Minibinder design against ribosomal protein uL6

The target was large ribosomal subunit protein uL6.

Target sequence: MVLAALIREEIPIPDGVDVTIDGGVTVKGPKWELSRKFNHSEISMAVEDDKVVLEVKFPKKKDKAMIGTVRAHISNMITGVTEGFRYRMKIVYAHFPMSVKVAGDKVVIENFLGERHPRTARFVGDTKVQVKGDEVEITGINKEHVGQTMANIEQATKIKGRDPRVFQDGIYLVSKE

Starting binder: GPEASADIAFVLMRRFLDYRAWMKEEGEEEAKKVEARARIFFKHYGMPFPTDEDVEEFAASLQ

The two are predicted to dock like this:
């Protein structure tokens, strides 16, 4: 049973940001711009005054999940073109000091648990990675790309057949900023 | 270095929460084997091994 006749979500547009909806959503900030198509025919999207408005009439259960996802994506696009995203990770080991370096579009991890063959993790999109001491910094305007790059780095030191919650050497997330 | 920064302490405590959740699934005997690994890391970074109270306080701080 549908609980409501209408779901309406509003996303504030901060000063310095322009949002255009024409087949897809384009978000332009002071320095950067992002565009994305959303293939959700049941969701109407409009710019009203200083807000992005998302609506679904006579929503089904799946529509409620989808509108929440679209709202989150547009909000992240706005944050991306204004502040950007910055994730910080720490290199952790007990015995074998890891060497972590950036080489082209990937992170190269040497001496993980004494292994001779290096492990690698690729950047996603135009995400940037910087290593300083035991800290790995991941930055970019696309939250999904920054998040996937972080996930690639965490997964690079995964041990096959071991629960990832077991204490081990690795490169782990400290903060999402 | 071997001394824990605030970030290292955060990582170790965050990992410890995940480990505690896993221990509830696997049972006490398996937990003892894995606890030895956690103690190695806390010792390596010069941190005392967490008490139940420490874990509860840390989990609350993530709110």
């Amino acid at each position: 049973m549908v609980l409501a006749a209408l779901i309406r979500e509003e996303i504030p547009i901060p000063d310095g940001v322009d949002v255009t909806i024409d087949g897809g959503v384009t978000v332009k900030g002071p320095k950067w711009e992002l565009s994305r198509k959303f293939n959700h025919s049941e969701i109407s999207m409009a710019v009203e005054d200083d807000k992005v408005v998302l609506e679904v009439k006579f929503p089904k259960k799946k529509d409620k999940a989808m509108i929440g996802t679209v709202r989150a994506h547009i909000s992240n696009m706005i944050t991306g073109v204004t502040e950007g995203f910055r994730y910080r990770m720490k290199i952790v080991y007990a015995h074998f000091p890891m060497s972590v370096k950036v080489a082209g579009d990937k992170v190269v991890i040497e001496n993980f648990l004494g292994e001779r063959h290096p492990r690698t993790a690729r950047f996603v999109g135009d995400t940037k990675v910087q290593v300083k001491g035991d800290e790995v910094e991941i930055t970019g305007i696309n939250k999904e790309h920054v998040g996937q790059t972080m996930a690639n780095i965490e997964q690079a030191t995964k041990i096959k057949g071991r629960d990832p919650r077991v204490f081990q050497d690795g490169i782990y997330l400290v903060s999402k900023e | 270095g071997p001394e824990a920064s605030a970030d290292i302490a955060f990582v170790l405590m965050r990992r410890f929460l995940d480990y505690r959740a896993w221990m509830k699934e696997e049972g006490e005997e398996e937990a003892k084997k894995v606890e030895a690994r956690a103690r190695i890391f806390f010792k390596h970074y010069g941190m005392p091994f967490p008490t139940d109270e420490d874990v509860e306080e840390f989990a609350a701080s993530l709110q």

All structures and affinity changes described here were predicted by computation, and none was measured.

Round 1 combined W22Y and F41H. Binder Trp22 had hydrogen-bonded to target Asp163 and rested against Arg165 and Val166, while binder Phe41 covered target Val92 to Ala94 and Phe167 to Asp169. The pair was expected to reduce affinity greatly. Tyr22 only grazed target Arg162, and His41 gained a hydrogen bond to Asp169 but lost Val92, Tyr93 and Phe167. The new bond probably could not repay the lost nonpolar contact.

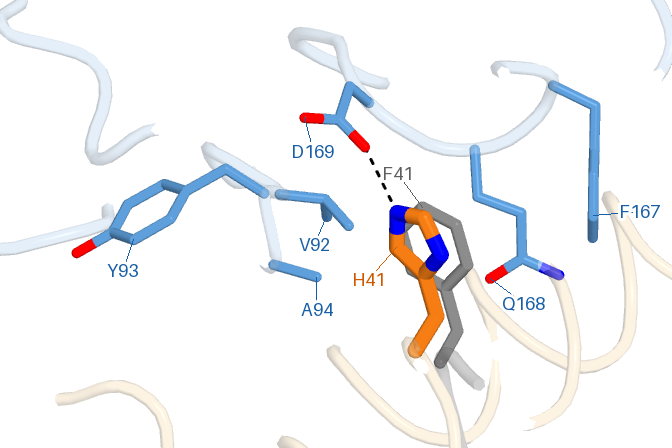
F41H near target Val92, Tyr93 and Phe167, with the old side chain gray, the new one orange and target residues blue. Dashes in these pictures mark polar contacts in a single prediction; a bond that most other predictions lack is treated as absent in the text.

Round 2 paired F41H with A38M, in the binder's second helix, where Ala38 had sat against target Phe167. A large drop in affinity was expected. Met38 merely brushed target Gln168, and His41 shed the same contacts as before. Neither position reached Phe167 any longer, a likely source of the loss.

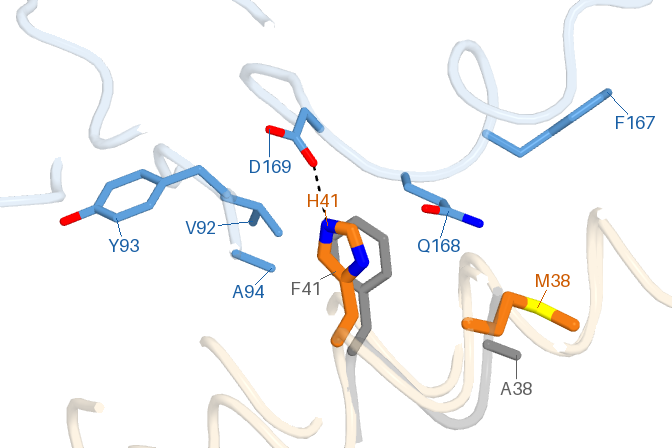
F41H and A38M near target Ala94, Phe167 and Gln168.

Round 3 made D18E, Y19D and E25D in the first helix. Asp18 had touched target Arg165, Glu25 had formed a salt bridge with it, and Tyr19 had leaned on target Phe167. These mutations were expected to reduce affinity. Glu18 and Asp25 found no stable partner, although binder Glu26 took over the salt bridge. Asp19 hydrogen-bonded to the Phe167 backbone, probably a poor substitute for an aromatic ring.

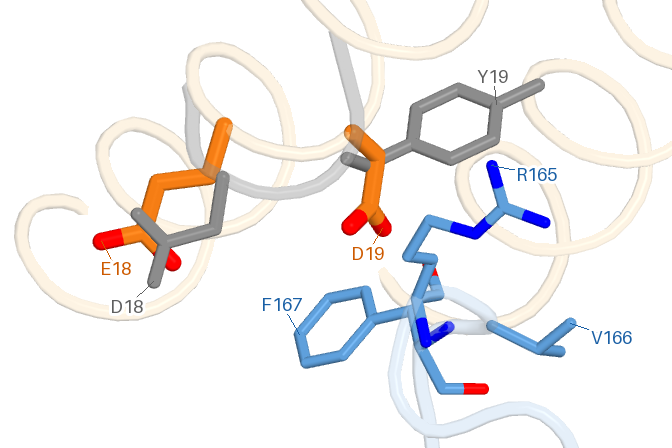
Y19D and D18E near target Arg165, Val166 and Phe167.

Round 4 tried E3P and F10Y. Binder Glu3 lay in a loop with no lasting target contact, and Phe10 rested on target Val174. Expected affinity was essentially unchanged. Pro3 stayed clear of the target and Tyr10 kept the Val174 contact, suggesting room for a hydroxyl there.

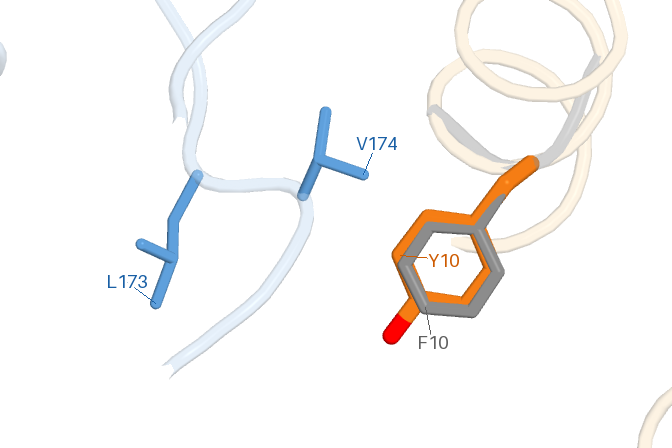
F10Y near target Leu173 and Val174.

Round 5 introduced I40V and F41L. Binder Ile40 had skimmed target Ala94, beside the broad patch covered by Phe41. Affinity was expected to stay about the same. Val40 still skimmed Ala94, and Leu41 held target Tyr93, Ala94, Phe167 and Gln168. Unlike histidine, leucine kept nonpolar contact with both target rings, which may explain why it was tolerated.

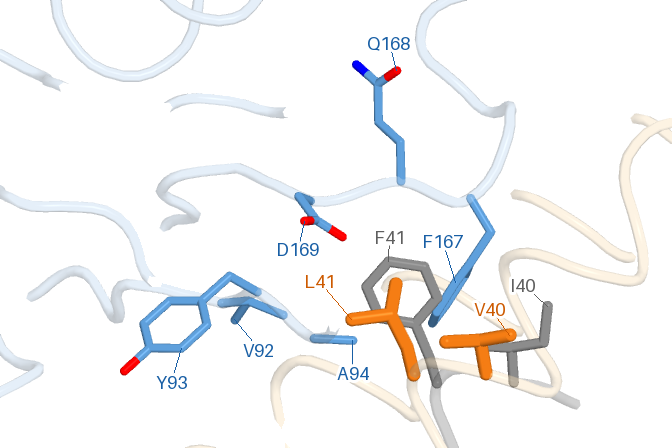
F41L and I40V near target Tyr93, Ala94 and Phe167.

Round 6 tested D7W and R37V. Binder Asp7 had formed a salt bridge with target Arg88 and touched Lys90 and Val174. Binder Arg37 had lain against target Phe167 and hydrogen-bonded to its backbone. Together the mutations were expected to reduce affinity sharply. No reliable complex was predicted, but neither new side chain could have supplied the old polar interactions.

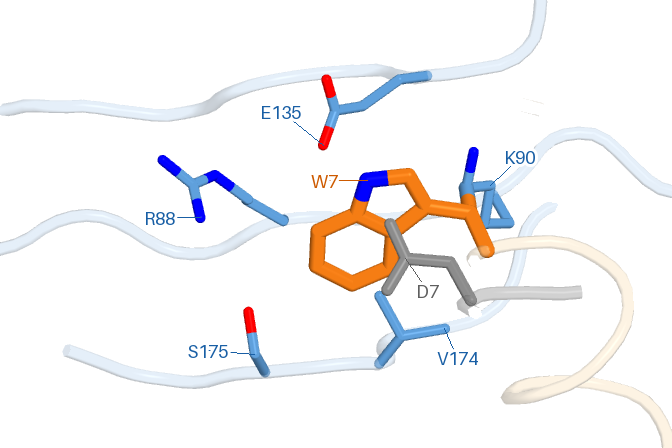
D7W near target Arg88, Lys90 and Val174.

Round 7 brought E25Q and Y45K. Binder Glu25 had paired with target Arg165, and Tyr45 had covered target Val92 while hydrogen-bonding to the Tyr93 backbone. Much lower affinity was expected, and the binder's placement became uncertain. Neutralizing the acid and putting a charge beside nonpolar Val92 could both have contributed.

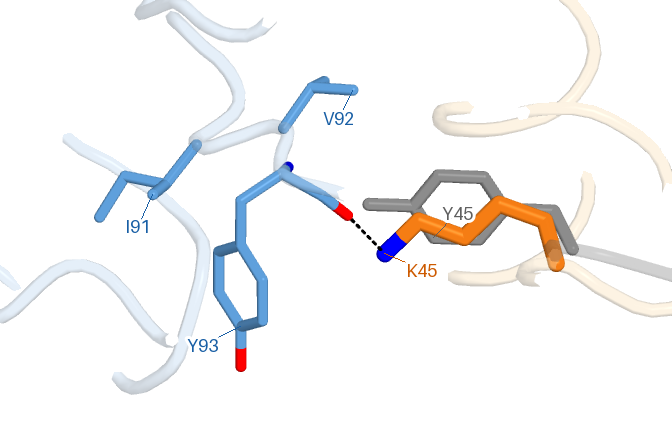
Y45K near target Ile91, Val92 and Tyr93.

Round 8 combined I8T, W22Y and I40S. Binder Ile8 had touched target Lys90, Trp22 had engaged target Asp163, Arg165 and Val166, and Ile40 had skimmed target Ala94. The set was expected to enhance affinity and became the current lead. Tyr22 lay against the same three residues without the hydrogen bond, while Thr8 and Ser40 made only glancing contact. Smaller polar groups may suit these edge positions, but the contacts did not explain the gain. The result also pointed toward F41H as the likelier problem in round 1.

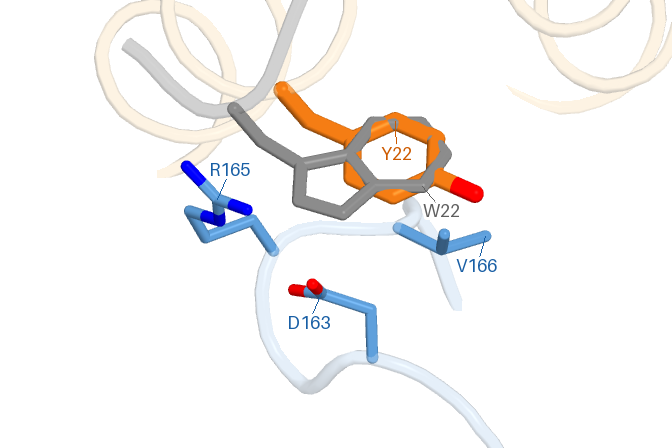
W22Y near target Asp163, Arg165 and Val166.

Round 9 added F41L and Y45I to the current lead. Both original binder rings had touched target Val92 and Tyr93. The combination was expected to reduce affinity severely and gave no dependable binding arrangement. Since Leu41 had been tolerated earlier, the likelier cause was losing Tyr45 and its hydrogen bond, or losing both rings at once.

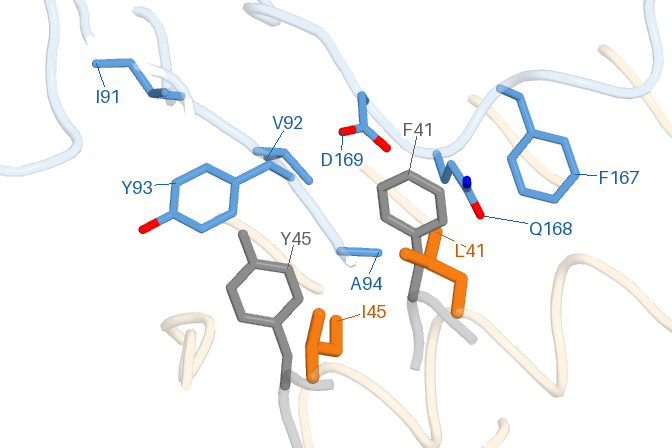
F41L and Y45I near target Val92, Tyr93 and Phe167.

Round 10 made R15E, Y22H and E25Q. Binder Arg15 had hydrogen-bonded to the backbone of target Pro164 and Val166, while Tyr22 and Glu25 had met the same loop around Arg165. Expected affinity fell steeply. Glu15 still touched target Phe167 and Tyr172 but lost both hydrogen bonds, as a carboxylate cannot donate to backbone carbonyls. His22 kept only Arg165, and Gln25 had no stable partner. The hold on this loop had probably loosened at several points.

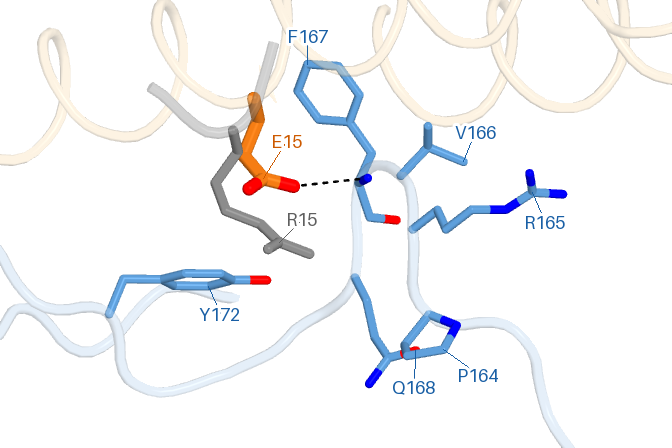
R15E near target Pro164, Val166, Phe167 and Tyr172.

Round 11 tried D7N, A21V and Y22I. Binder Asp7 had paired with target Arg88, Ala21 had grazed target Arg165, and Tyr22 had rested on that arginine and its loop. The three were expected to reduce affinity greatly, and the complex could not be modelled with confidence. Possible reasons included the missing charge at position 7 and a poor fit of branched side chains against the loop.

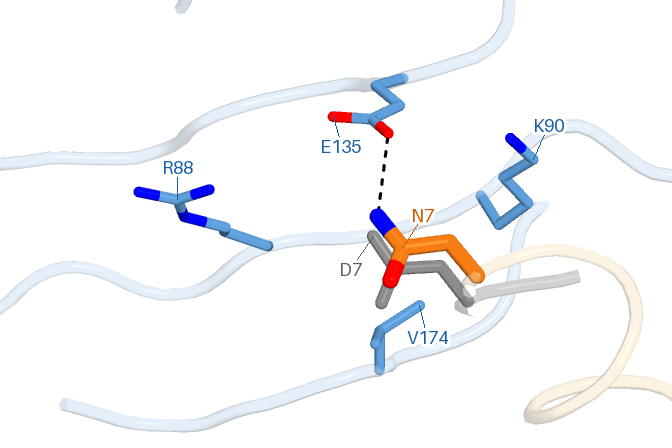
D7N near target Arg88, Lys90 and Glu135.

Round 12 introduced F16L, Y22D and F41I. Binder Phe16 and Phe41 had both touched target Phe167, and Tyr22 had lain on target Asp163. A major loss of affinity was expected, with no clear docking position. Removing three rings likely stripped away much contact, and Asp22 may also have repelled Asp163.

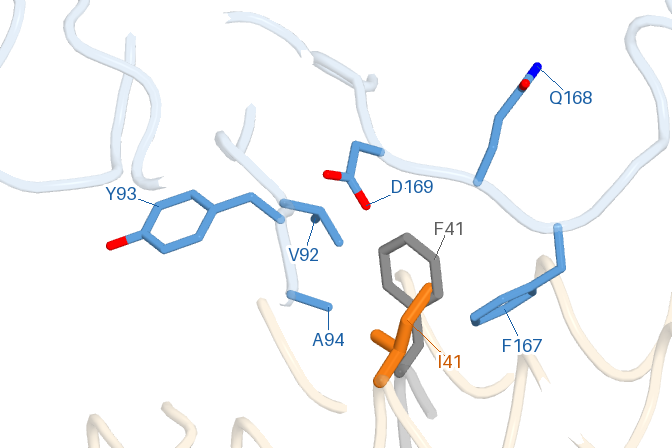
F41I near target Val92, Tyr93 and Phe167.

Round 13 tested L12D and A38L. Binder Leu12 had lightly touched target Val92 and Phe167, and Ala38 had sat against Phe167. This pair was expected to reduce affinity drastically and left the binding geometry unresolved. Asp12 may have placed a charge in nonpolar surroundings, and Leu38 may have been too bulky.

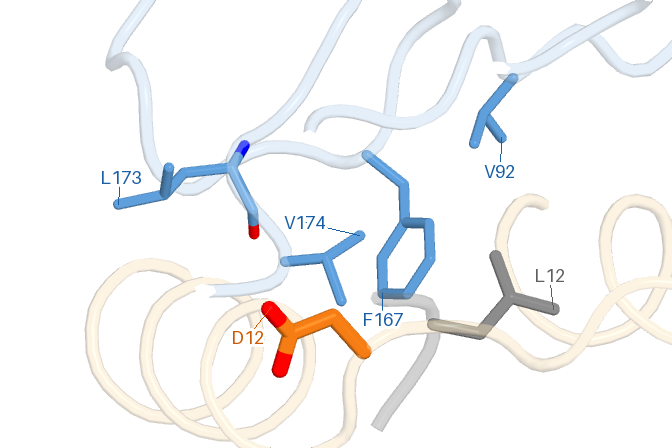
L12D near target Val92 and Phe167, with the variant overlaid on the earlier design's pose.

Round 14 made F10L and F16W. Binder Phe10 had rested on target Val174, and Phe16 on target Phe167. Lower affinity was expected. Leu10 hardly reached Val174, and although Trp16 kept Phe167, binder Tyr19 lost it. The larger ring may have crowded its neighbor, and new hydrogen bonds from binder Arg14 to the target backbone apparently did not compensate.

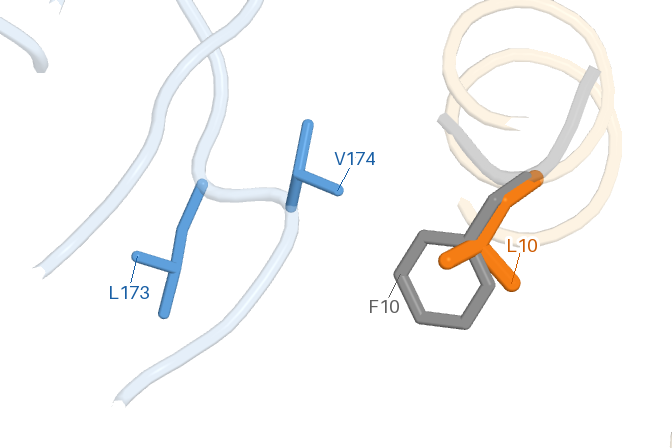
F10L near target Leu173 and Val174.

Round 15 combined E25Y, F42Y and Y45M. These binder positions had contacted target Arg165, Phe167 and Val92, respectively. Affinity was expected to drop substantially, and no trustworthy complex emerged. The mutations removed the groups behind a salt bridge and a backbone hydrogen bond and added a hydroxyl near Phe167, any of which might have mattered.

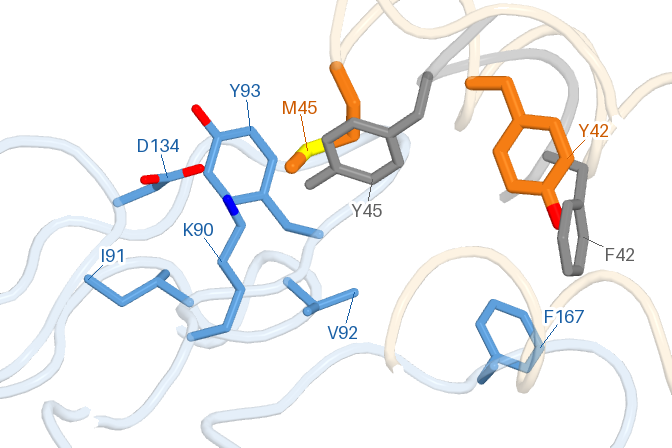
Y45M and F42Y near target Val92, Tyr93 and Phe167.

Round 16 tried E26K and E30K. Neither binder glutamate had held a lasting target contact. The charge reversals were expected to enhance affinity, and this design became the current lead. Lys30 stayed clear of the target, and Lys26 lay near the like-charged target Arg165, so direct contacts did not explain the gain. Relieving repulsion within this acidic stretch of the binder was one possibility.

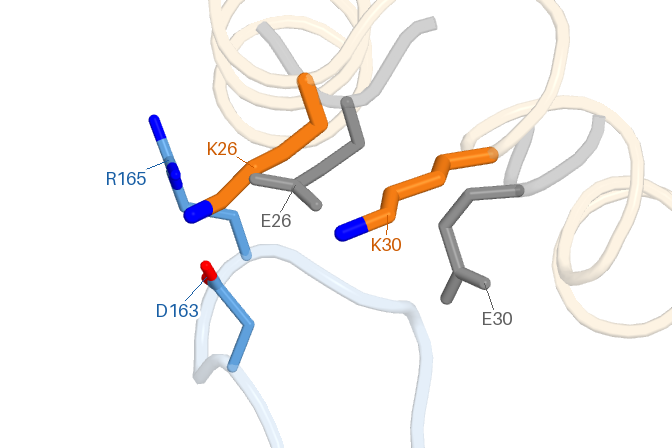
E26K and E30K with target Asp163 and Arg165.

Round 17 introduced T8W, Y22F and A38G. Binder Thr8 had brushed target Lys90 and Asp134, Tyr22 had covered target Asp163, Arg165 and Val166, and Ala38 had touched target Phe167. The set was expected to reduce affinity heavily, and the binder could not be placed reliably. Tryptophan may have crowded the edge, phenylalanine lacked a polar group for the charged loop, and glycine may have weakened the helix.

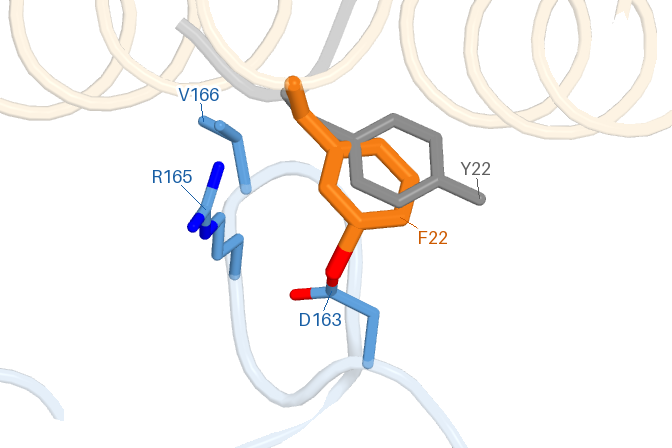
Y22F near target Asp163, Arg165 and Val166.

Round 18 made R15N, R37Q and Y45L. Binder Arg15 and Arg37 had both contacted target Val166 and Phe167, and Tyr45 had engaged target Val92 and Tyr93. Far lower affinity was expected, with no convincing complex. Asparagine was probably too short to replace Arg15, and leucine could not supply the Tyr45 hydrogen bond.

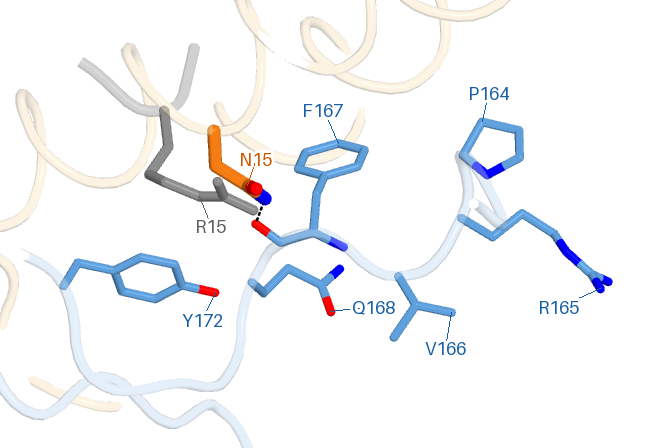
R15N near target Pro164, Val166, Phe167 and Tyr172.

The best design came from round 16 and carried I8T, W22Y, E26K, E30K and I40S. It had a confidently predicted interface and was expected to enhance affinity greatly over the starting binder.

Final binder: GPEASADTAFVLMRRFLDYRAYMKEKGEEKAKKVEARARSFFKHYGMPFPTDEDVEEFAASLQ

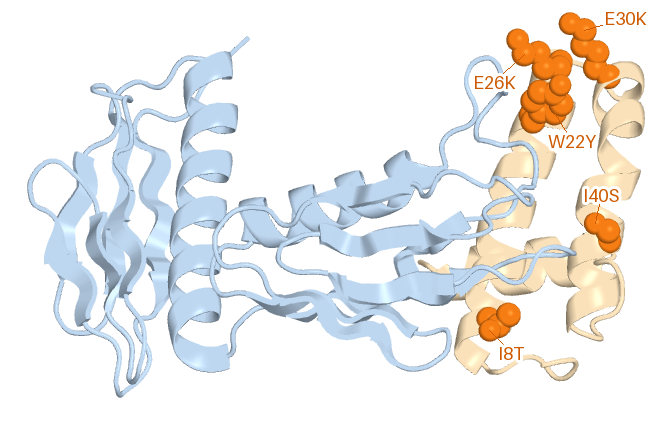
The final complex, with the target pale blue, the binder pale orange and side chains that differ from the start as orange spheres.

Overall, the predictions favored a nonpolar cradle for target Phe167, built from binder Phe16, Tyr19, Phe42, a small Ala38, the long side chain of Arg37, and phenylalanine or leucine at position 41. Binder Tyr45 and His44 met the target at Val92 to Ala94, and phenylalanine or tyrosine at position 10 suited target Val174. The favored polar anchors were binder Arg15 against the target's loop backbone, Asp7 against target Arg88 and Glu25 against target Arg165, with tyrosine or tryptophan at position 22 lying along that loop.

The predicted gains came in designs that kept this core, with small polar residues at binder positions 8 and 40 and lysines at 26 and 30. The predictions disfavored designs that put polar groups in the cradle, resized Ala38, replaced Tyr45 or altered the charged anchors. Because mutations always came in groups, each single-position preference remained an inference.